# Mutational steps in a minibinder against a bacterial restriction enzyme domain

The target is the Type I restriction enzyme R protein N-terminal domain-containing protein, from Bacteria.

Target sequence: MTQSDIIQTILKDSNYHLDLFHISEIQNLRQRIEGKKTPITYCPIRGKAVQLKPEELIRQLYVERLLNRYHYPRERVRFEHLVNFGREKKRADIVILDKDRADTPYIIVEVKKPKLQDGKAQLRSYCNATGAPIAVWTNGQQISHYHRRDPNYFEDITDIPNADQTLADILSERFTLNTPLSNPHAFACGM

Starting binder sequence: MELSEEEKRRVAYRRFRAFLRRNGVDPDDPDVQNDDYQESFENFYAAFEDPEMRAELEEFARR

All structures and all effects on binding reported here are computed by structure prediction; none has been measured in a laboratory.

## 1. F19Y, E39M and N43F

If the parent sequence is edited by F19Y, E39M and N43F together, it is predicted to bind the target less strongly. Position 19 lies in the binder's first helix, and positions 39 and 43 lie in its second. Neither the parent nor the mutant is placed on the target with confidence, so no contacts can be compared and the result stays unexplained. The three mutations cannot be separated, and none is carried forward.

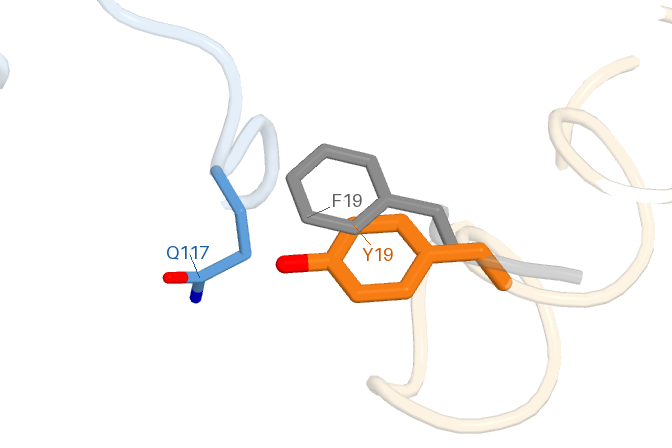
Close-up of F19Y, with the old binder laid onto the new pose: old side chain gray, new side chain orange, target residue Gln117 blue. Dashes in these pictures mark polar contacts in a single prediction; only those that persist from model to model count as bonds in the text.

## 2. D36S

Honestly, the D36S mutant looks like a wash in the prediction. Position 36 is in the binder's second helix. The parent still has no reliable placement, so the role of Asp36 is unknown. Ser36 makes only slight contact with target Gly47, which offers little basis for a gain. The parent sequence keeps Asp36.

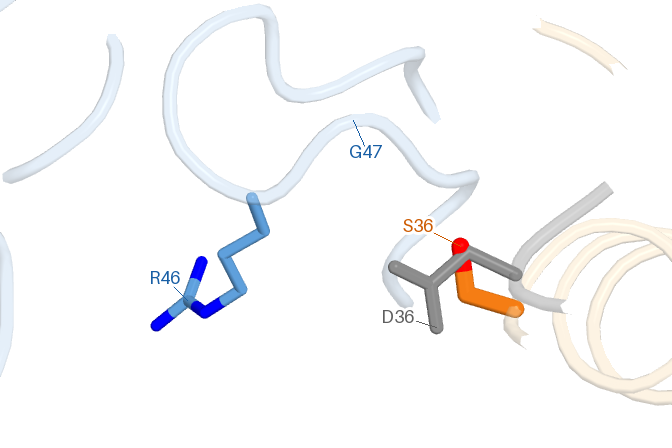
Close-up of D36S, with target residues Arg46 and Gly47.

## 3. A47L

In this model, A47L appears to leave the binder far better at binding the target. Position 47 is in the second helix. Ala47 has no dependable modelled contacts, whereas Leu47 rests against target Glu34, Gly35 and Ile40. A likely reason is size: leucine offers much more nonpolar surface than alanine, which suits Ile40 in particular. A47L is carried forward, and the parent sequence now contains Leu47.

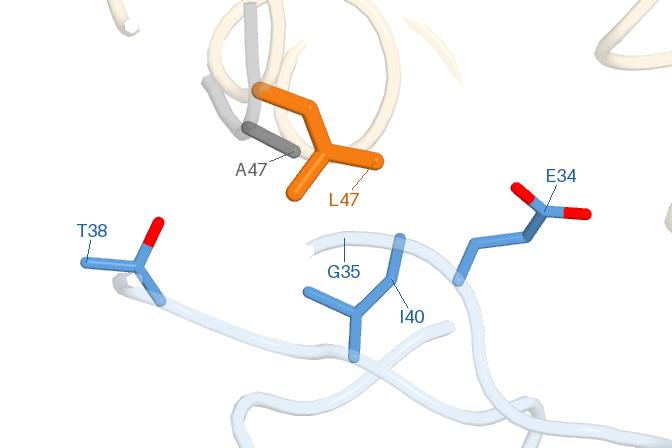
Close-up of A47L, with target residues Glu34, Gly35, Thr38 and Ile40.

## 4. V25L

If the parent sequence is edited by V25L, it is predicted to bind the target about as strongly. Position 25 is in a binder loop. Val25 already sits against target Tyr42, and Leu25 does the same, so one nonpolar side chain replaces another at the same contact. Elsewhere, binder Asn34 gains a hydrogen bond to the backbone of target Gly47, without a clear overall benefit. The parent sequence keeps Val25.

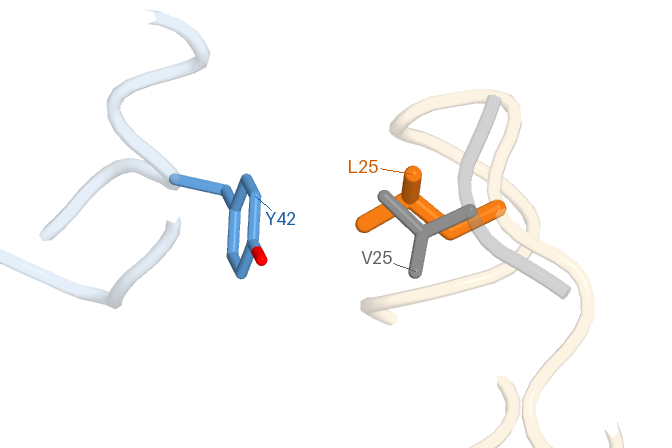
Close-up of V25L, with target residue Tyr42.

## 5. V25L and D36H

Honestly, the V25L and D36H double mutant looks like an improvement, as far as the prediction goes. Leu25 again covers target Tyr42, and the Asn34 hydrogen bond to the backbone of Gly47 appears again. In the second helix, Asp36 and its replacement His36 both contact target Lys48. Since V25L alone is roughly neutral, D36H probably supplies much of the gain, although it is not tested alone. Charge does not explain this, because aspartate is the more obvious partner for a lysine; the contacts leave the reason open. Both mutations are carried forward.

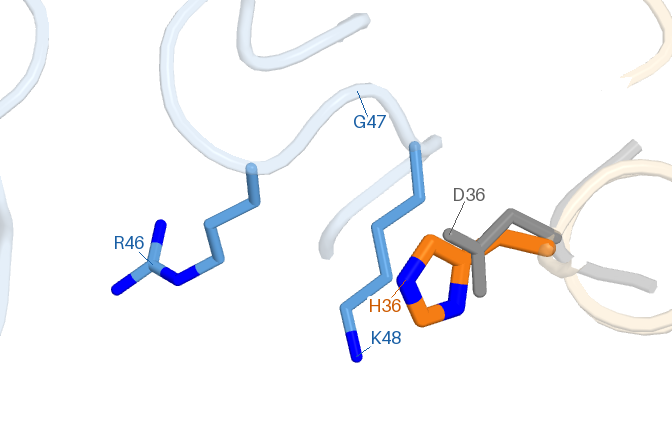
Close-up of D36H, with target residues Arg46, Gly47 and Lys48.

## 6. Y45F and E58A

In this model, Y45F and E58A together appear to leave the binder no better or worse at binding the target. Position 45 is in the second helix and position 58 in the third. Neither residue has a lasting contact with the target before or after the change, which fits the flat result. One hydrogen bond is lost elsewhere, from binder Asn43 to the backbone of target Ala49, with little apparent cost. Neither mutation is carried forward.

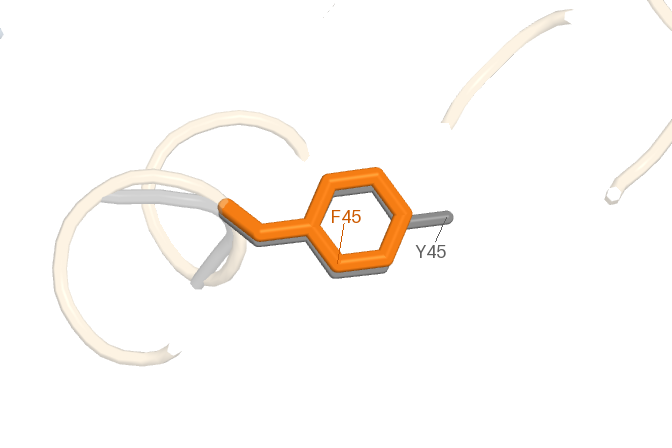
Close-up of Y45F, with no target residue close enough to be drawn.

## 7. H36E

If the parent sequence is edited by H36E, it is predicted to bind the target far less strongly. His36 lies against target Lys48; Glu36 has no stable contact with the target at all. The lost contact agrees with the direction of the change. Its size is harder to explain, since a negative side chain might be expected to suit a lysine. The parent sequence keeps His36.

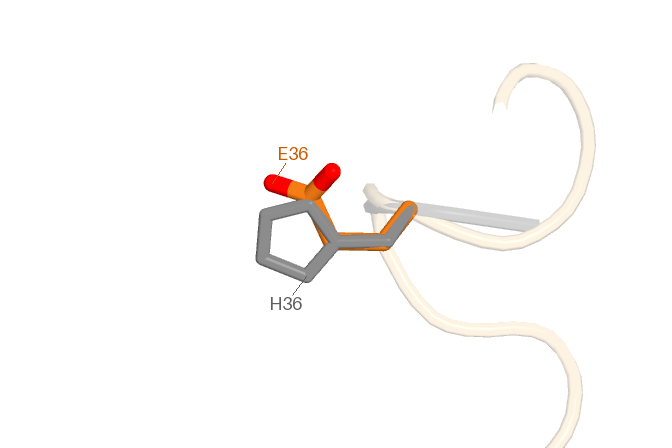
Close-up of H36E, with the old binder laid onto the new pose and no target residue close enough to be drawn.

## 8. E6A and S40T

Honestly, the E6A and S40T double mutant looks like a large step backward in the prediction. Glu6, in the first helix, does not touch the target consistently, and neither does Ala6. Ser40, in the second helix, hydrogen-bonds to the backbone of target Ala49 and rests against that residue; Thr40 loses both contacts. Binder Arg22 and Asn43 also lose hydrogen bonds to the backbones of target Gln31 and Ala49, while binder Asn23 gains one to Thr41. The loss of the Ser40 contacts may contribute, but the two mutations are not separated. Neither is carried forward.

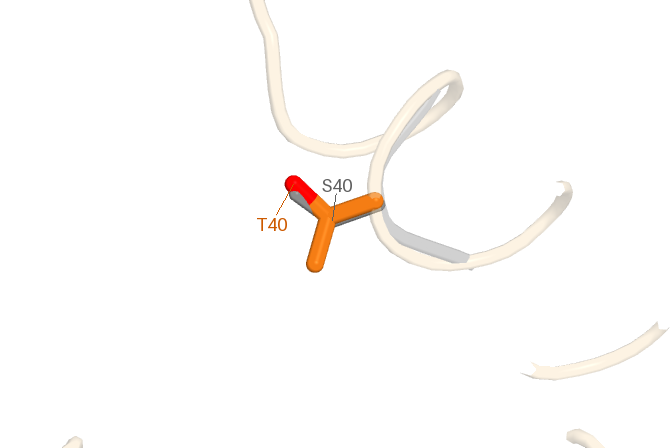
Close-up of S40T, with the old binder laid onto the new pose and no target residue close enough to be drawn.

## 9. V11L, A18L and N43T

In this model, V11L, A18L and N43T together appear to leave the binder better at binding the target. Positions 11 and 18 are in the first helix and have no steady target contact before or after. In the second helix, Asn43 hydrogen-bonds to the backbone of target Ala49, while Thr43 instead lies against Ile40 and Ala49. Threonine's methyl group plausibly suits these nonpolar neighbors, but the step alone does not show which mutation matters. All three are carried forward.

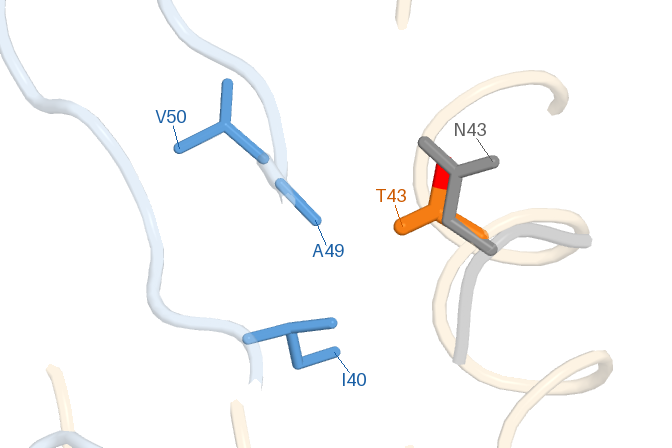
Close-up of N43T, with target residues Ile40, Ala49 and Val50.

## 10. S40V

If the parent sequence is edited by S40V, it is predicted to bind the target far less strongly. Ser40 has its hydrogen bond to the backbone of target Ala49 and its contact with that residue; Val40 touches Tyr42 instead. Valine's side chain cannot hydrogen-bond, which probably hurts here. The damage also spreads: binder Leu20 loses Tyr42, Arg22 loses its salt bridge with Glu34, and Asn34 loses its hydrogen bond to the backbone of Gly47. The parent sequence keeps Ser40.

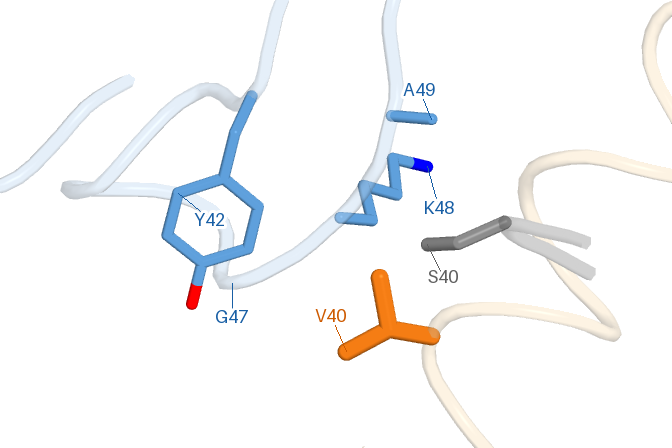
Close-up of S40V, with target residues Tyr42, Gly47, Lys48 and Ala49.

## 11. L20S, E52Q and M53E

Honestly, the L20S, E52Q and M53E triple mutant looks like a large step backward in the prediction. In the parent, Leu20 of the first helix covers target Tyr42. In the third helix, Glu52 lies against Lys36, and Met53 contacts Gly35 and Lys36. The mutant has no trustworthy placement, so its new contacts cannot be read. Losing leucine's nonpolar surface may matter, but the blame cannot be divided among the three. None is carried forward.

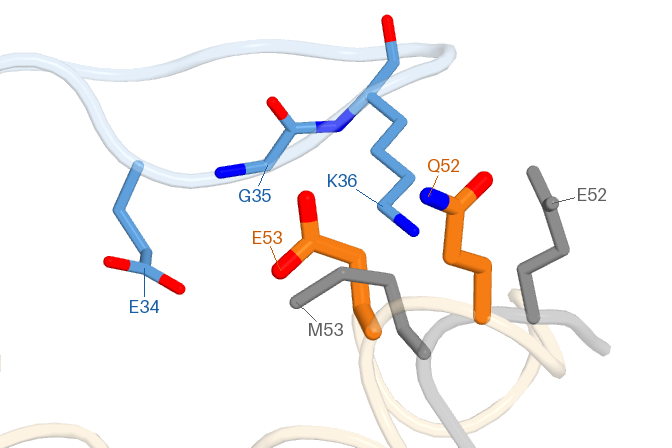
Close-up of M53E and E52Q, with the variant laid onto the earlier design's pose and target residues Glu34, Gly35 and Lys36.

## 12. F44Y

In this model, F44Y appears to leave the binder no better or worse at binding the target. Phe44, in the second helix, rests against target Glu34 and Ile40. Tyr44 keeps both contacts and adds a hydrogen bond to Glu34. The aromatic ring is preserved, which fits the near-equal outcome, and the extra bond brings no visible gain. The parent sequence keeps Phe44.

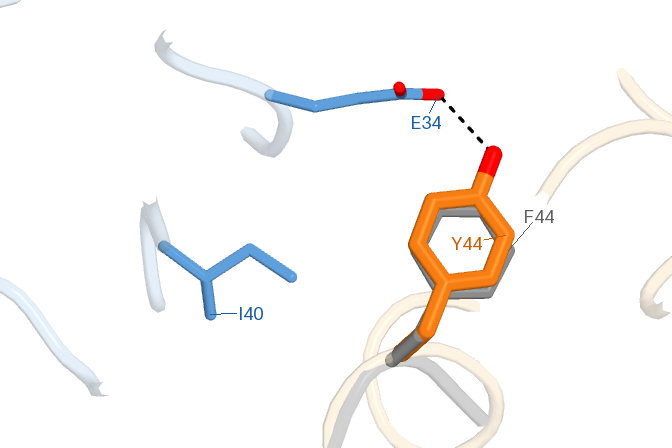
Close-up of F44Y, with target residues Glu34 and Ile40.

## 13. T43Y

If the parent sequence is edited by T43Y, it is predicted to bind the target less strongly. Thr43 touches target Ile40 and Ala49. Tyr43 keeps Ala49 but exchanges Ile40 for Val50. The much larger side chain probably fits less well beside Ile40. The parent sequence keeps Thr43.

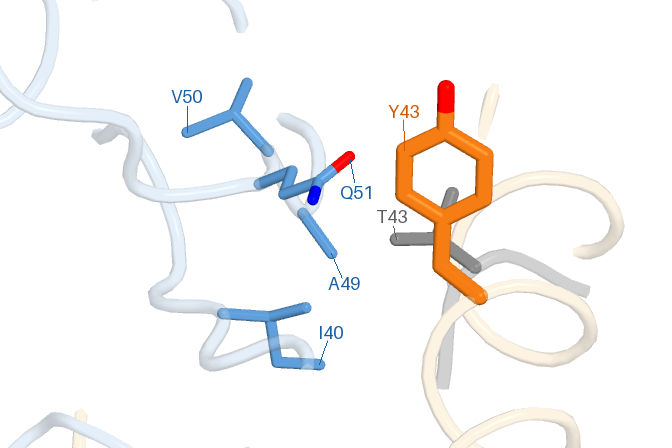
Close-up of T43Y, with target residues Ile40, Ala49, Val50 and Gln51.

## 14. F19V

Honestly, the F19V mutant looks like a step backward in the prediction. Phe19, in the first helix, spans target Glu34, Ile40, Thr41 and Tyr42, whereas Val19 reaches only Glu34. Binder Asn23 also loses a hydrogen bond to Arg32 and its contact with Tyr42. Valine is smaller and lacks the aromatic ring, so it probably covers too little of this surface. The parent sequence keeps Phe19.

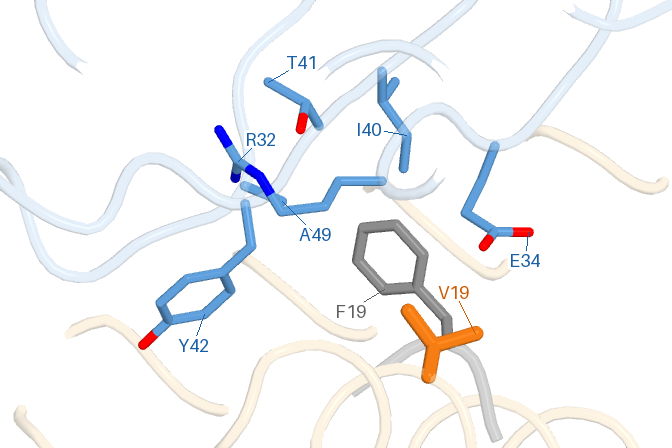
Close-up of F19V, with target residues Arg32, Glu34, Ile40, Thr41, Tyr42 and Ala49.

## 15. T43N

In this model, T43N appears to leave the binder worse at binding the target. Thr43 sits firmly against target Ile40 and Ala49, while Asn43 makes only marginal contact with them. Asparagine's more polar side chain is probably a poorer match for these nonpolar residues. Because Leu11 and Leu18 remain in place, this reversal suggests that Thr43 contributes to the gain seen in step 9. The parent sequence keeps Thr43.

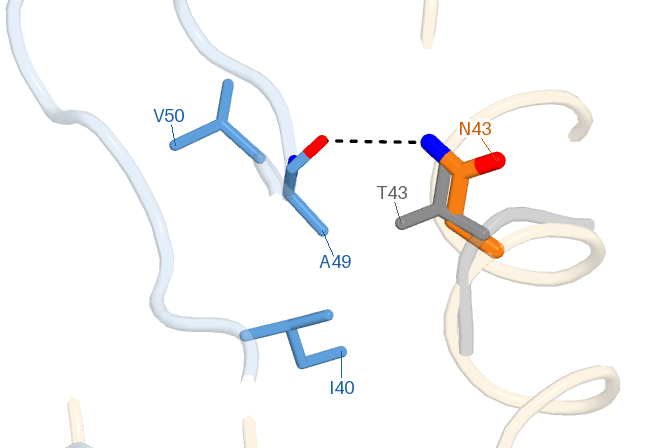
Close-up of T43N, with target residues Ile40, Ala49 and Val50.

## 16. F44W

If the parent sequence is edited by F44W, it is predicted to bind the target less strongly. Phe44 rests against target Glu34 and Ile40. Trp44 stays against Ile40 and hydrogen-bonds to Glu34, but no longer packs along it. Tryptophan's greater bulk may be the problem, since the closer-sized tyrosine is tolerated here. The parent sequence keeps Phe44.

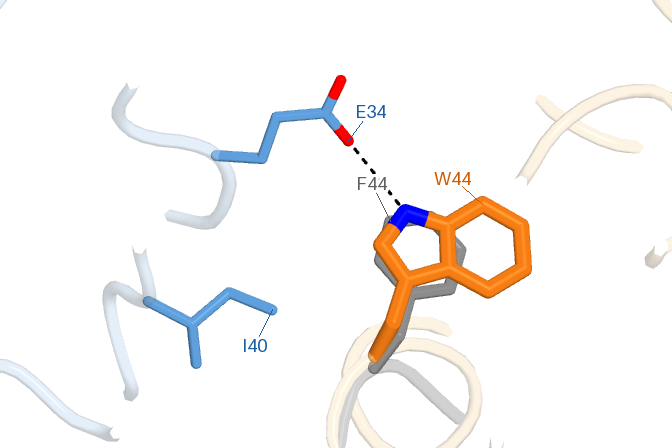
Close-up of F44W, with target residues Glu34 and Ile40.

## Final sequence

The best predicted binder is the parent sequence from step 9, carrying V11L, A18L, V25L, D36H, N43T and A47L. It is predicted to bind far more strongly than the starting sequence, with a confidently modelled interface.

Final binder sequence: MELSEEEKRRLAYRRFRLFLRRNGLDPDDPDVQNDHYQESFETFYALFEDPEMRAELEEFARR

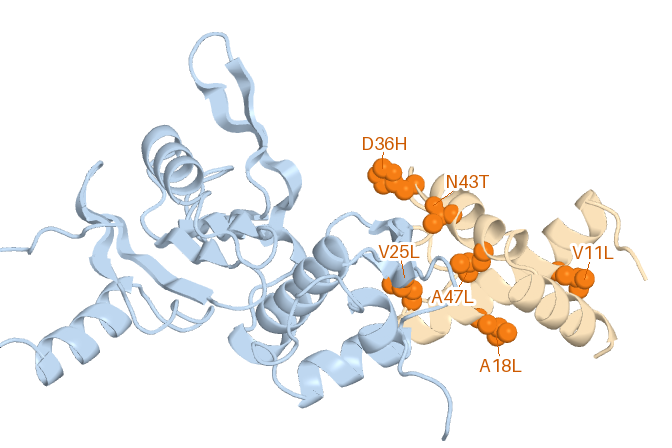
The whole final complex, with the target pale blue, the binder pale orange, and the side chains that differ from the start shown as orange spheres.

## What this target wants from a binder

The predictions favor a nonpolar core on the binder's first two helices, set against target Glu34, Ile40 and Tyr42. Position 47 favors leucine over alanine. Position 19 favors phenylalanine over the smaller valine; tyrosine there is tested only in a combination without a reliable pose. Position 44 accepts phenylalanine or tyrosine, but tryptophan appears too large. Leu20 covers Tyr42 and is probably best left nonpolar, though its only test includes two other mutations. At position 25, valine and leucine appear interchangeable.

Around this core, small and polar side chains have specific places. Position 40 favors serine, which reaches the backbone of Ala49; valine is predicted to be very harmful, and threonine is doubtful because it is tested only alongside E6A. Position 43 favors threonine over asparagine and tyrosine. Position 36 favors histidine beside Lys48 and strongly disfavors glutamate, so matching opposite charges is not a sufficient guide there.

Charged partners frame the modelled site: Arg15 and Arg22 pair with target Glu34, Glu39 with Lys48, and Glu56 with Lys36. These pairings are worth keeping, although no step tests them individually. The main things to avoid are shrinking the residues that cover the nonpolar patch, overfilling positions 43 and 44, and giving up the Ser40 contact with Ala49.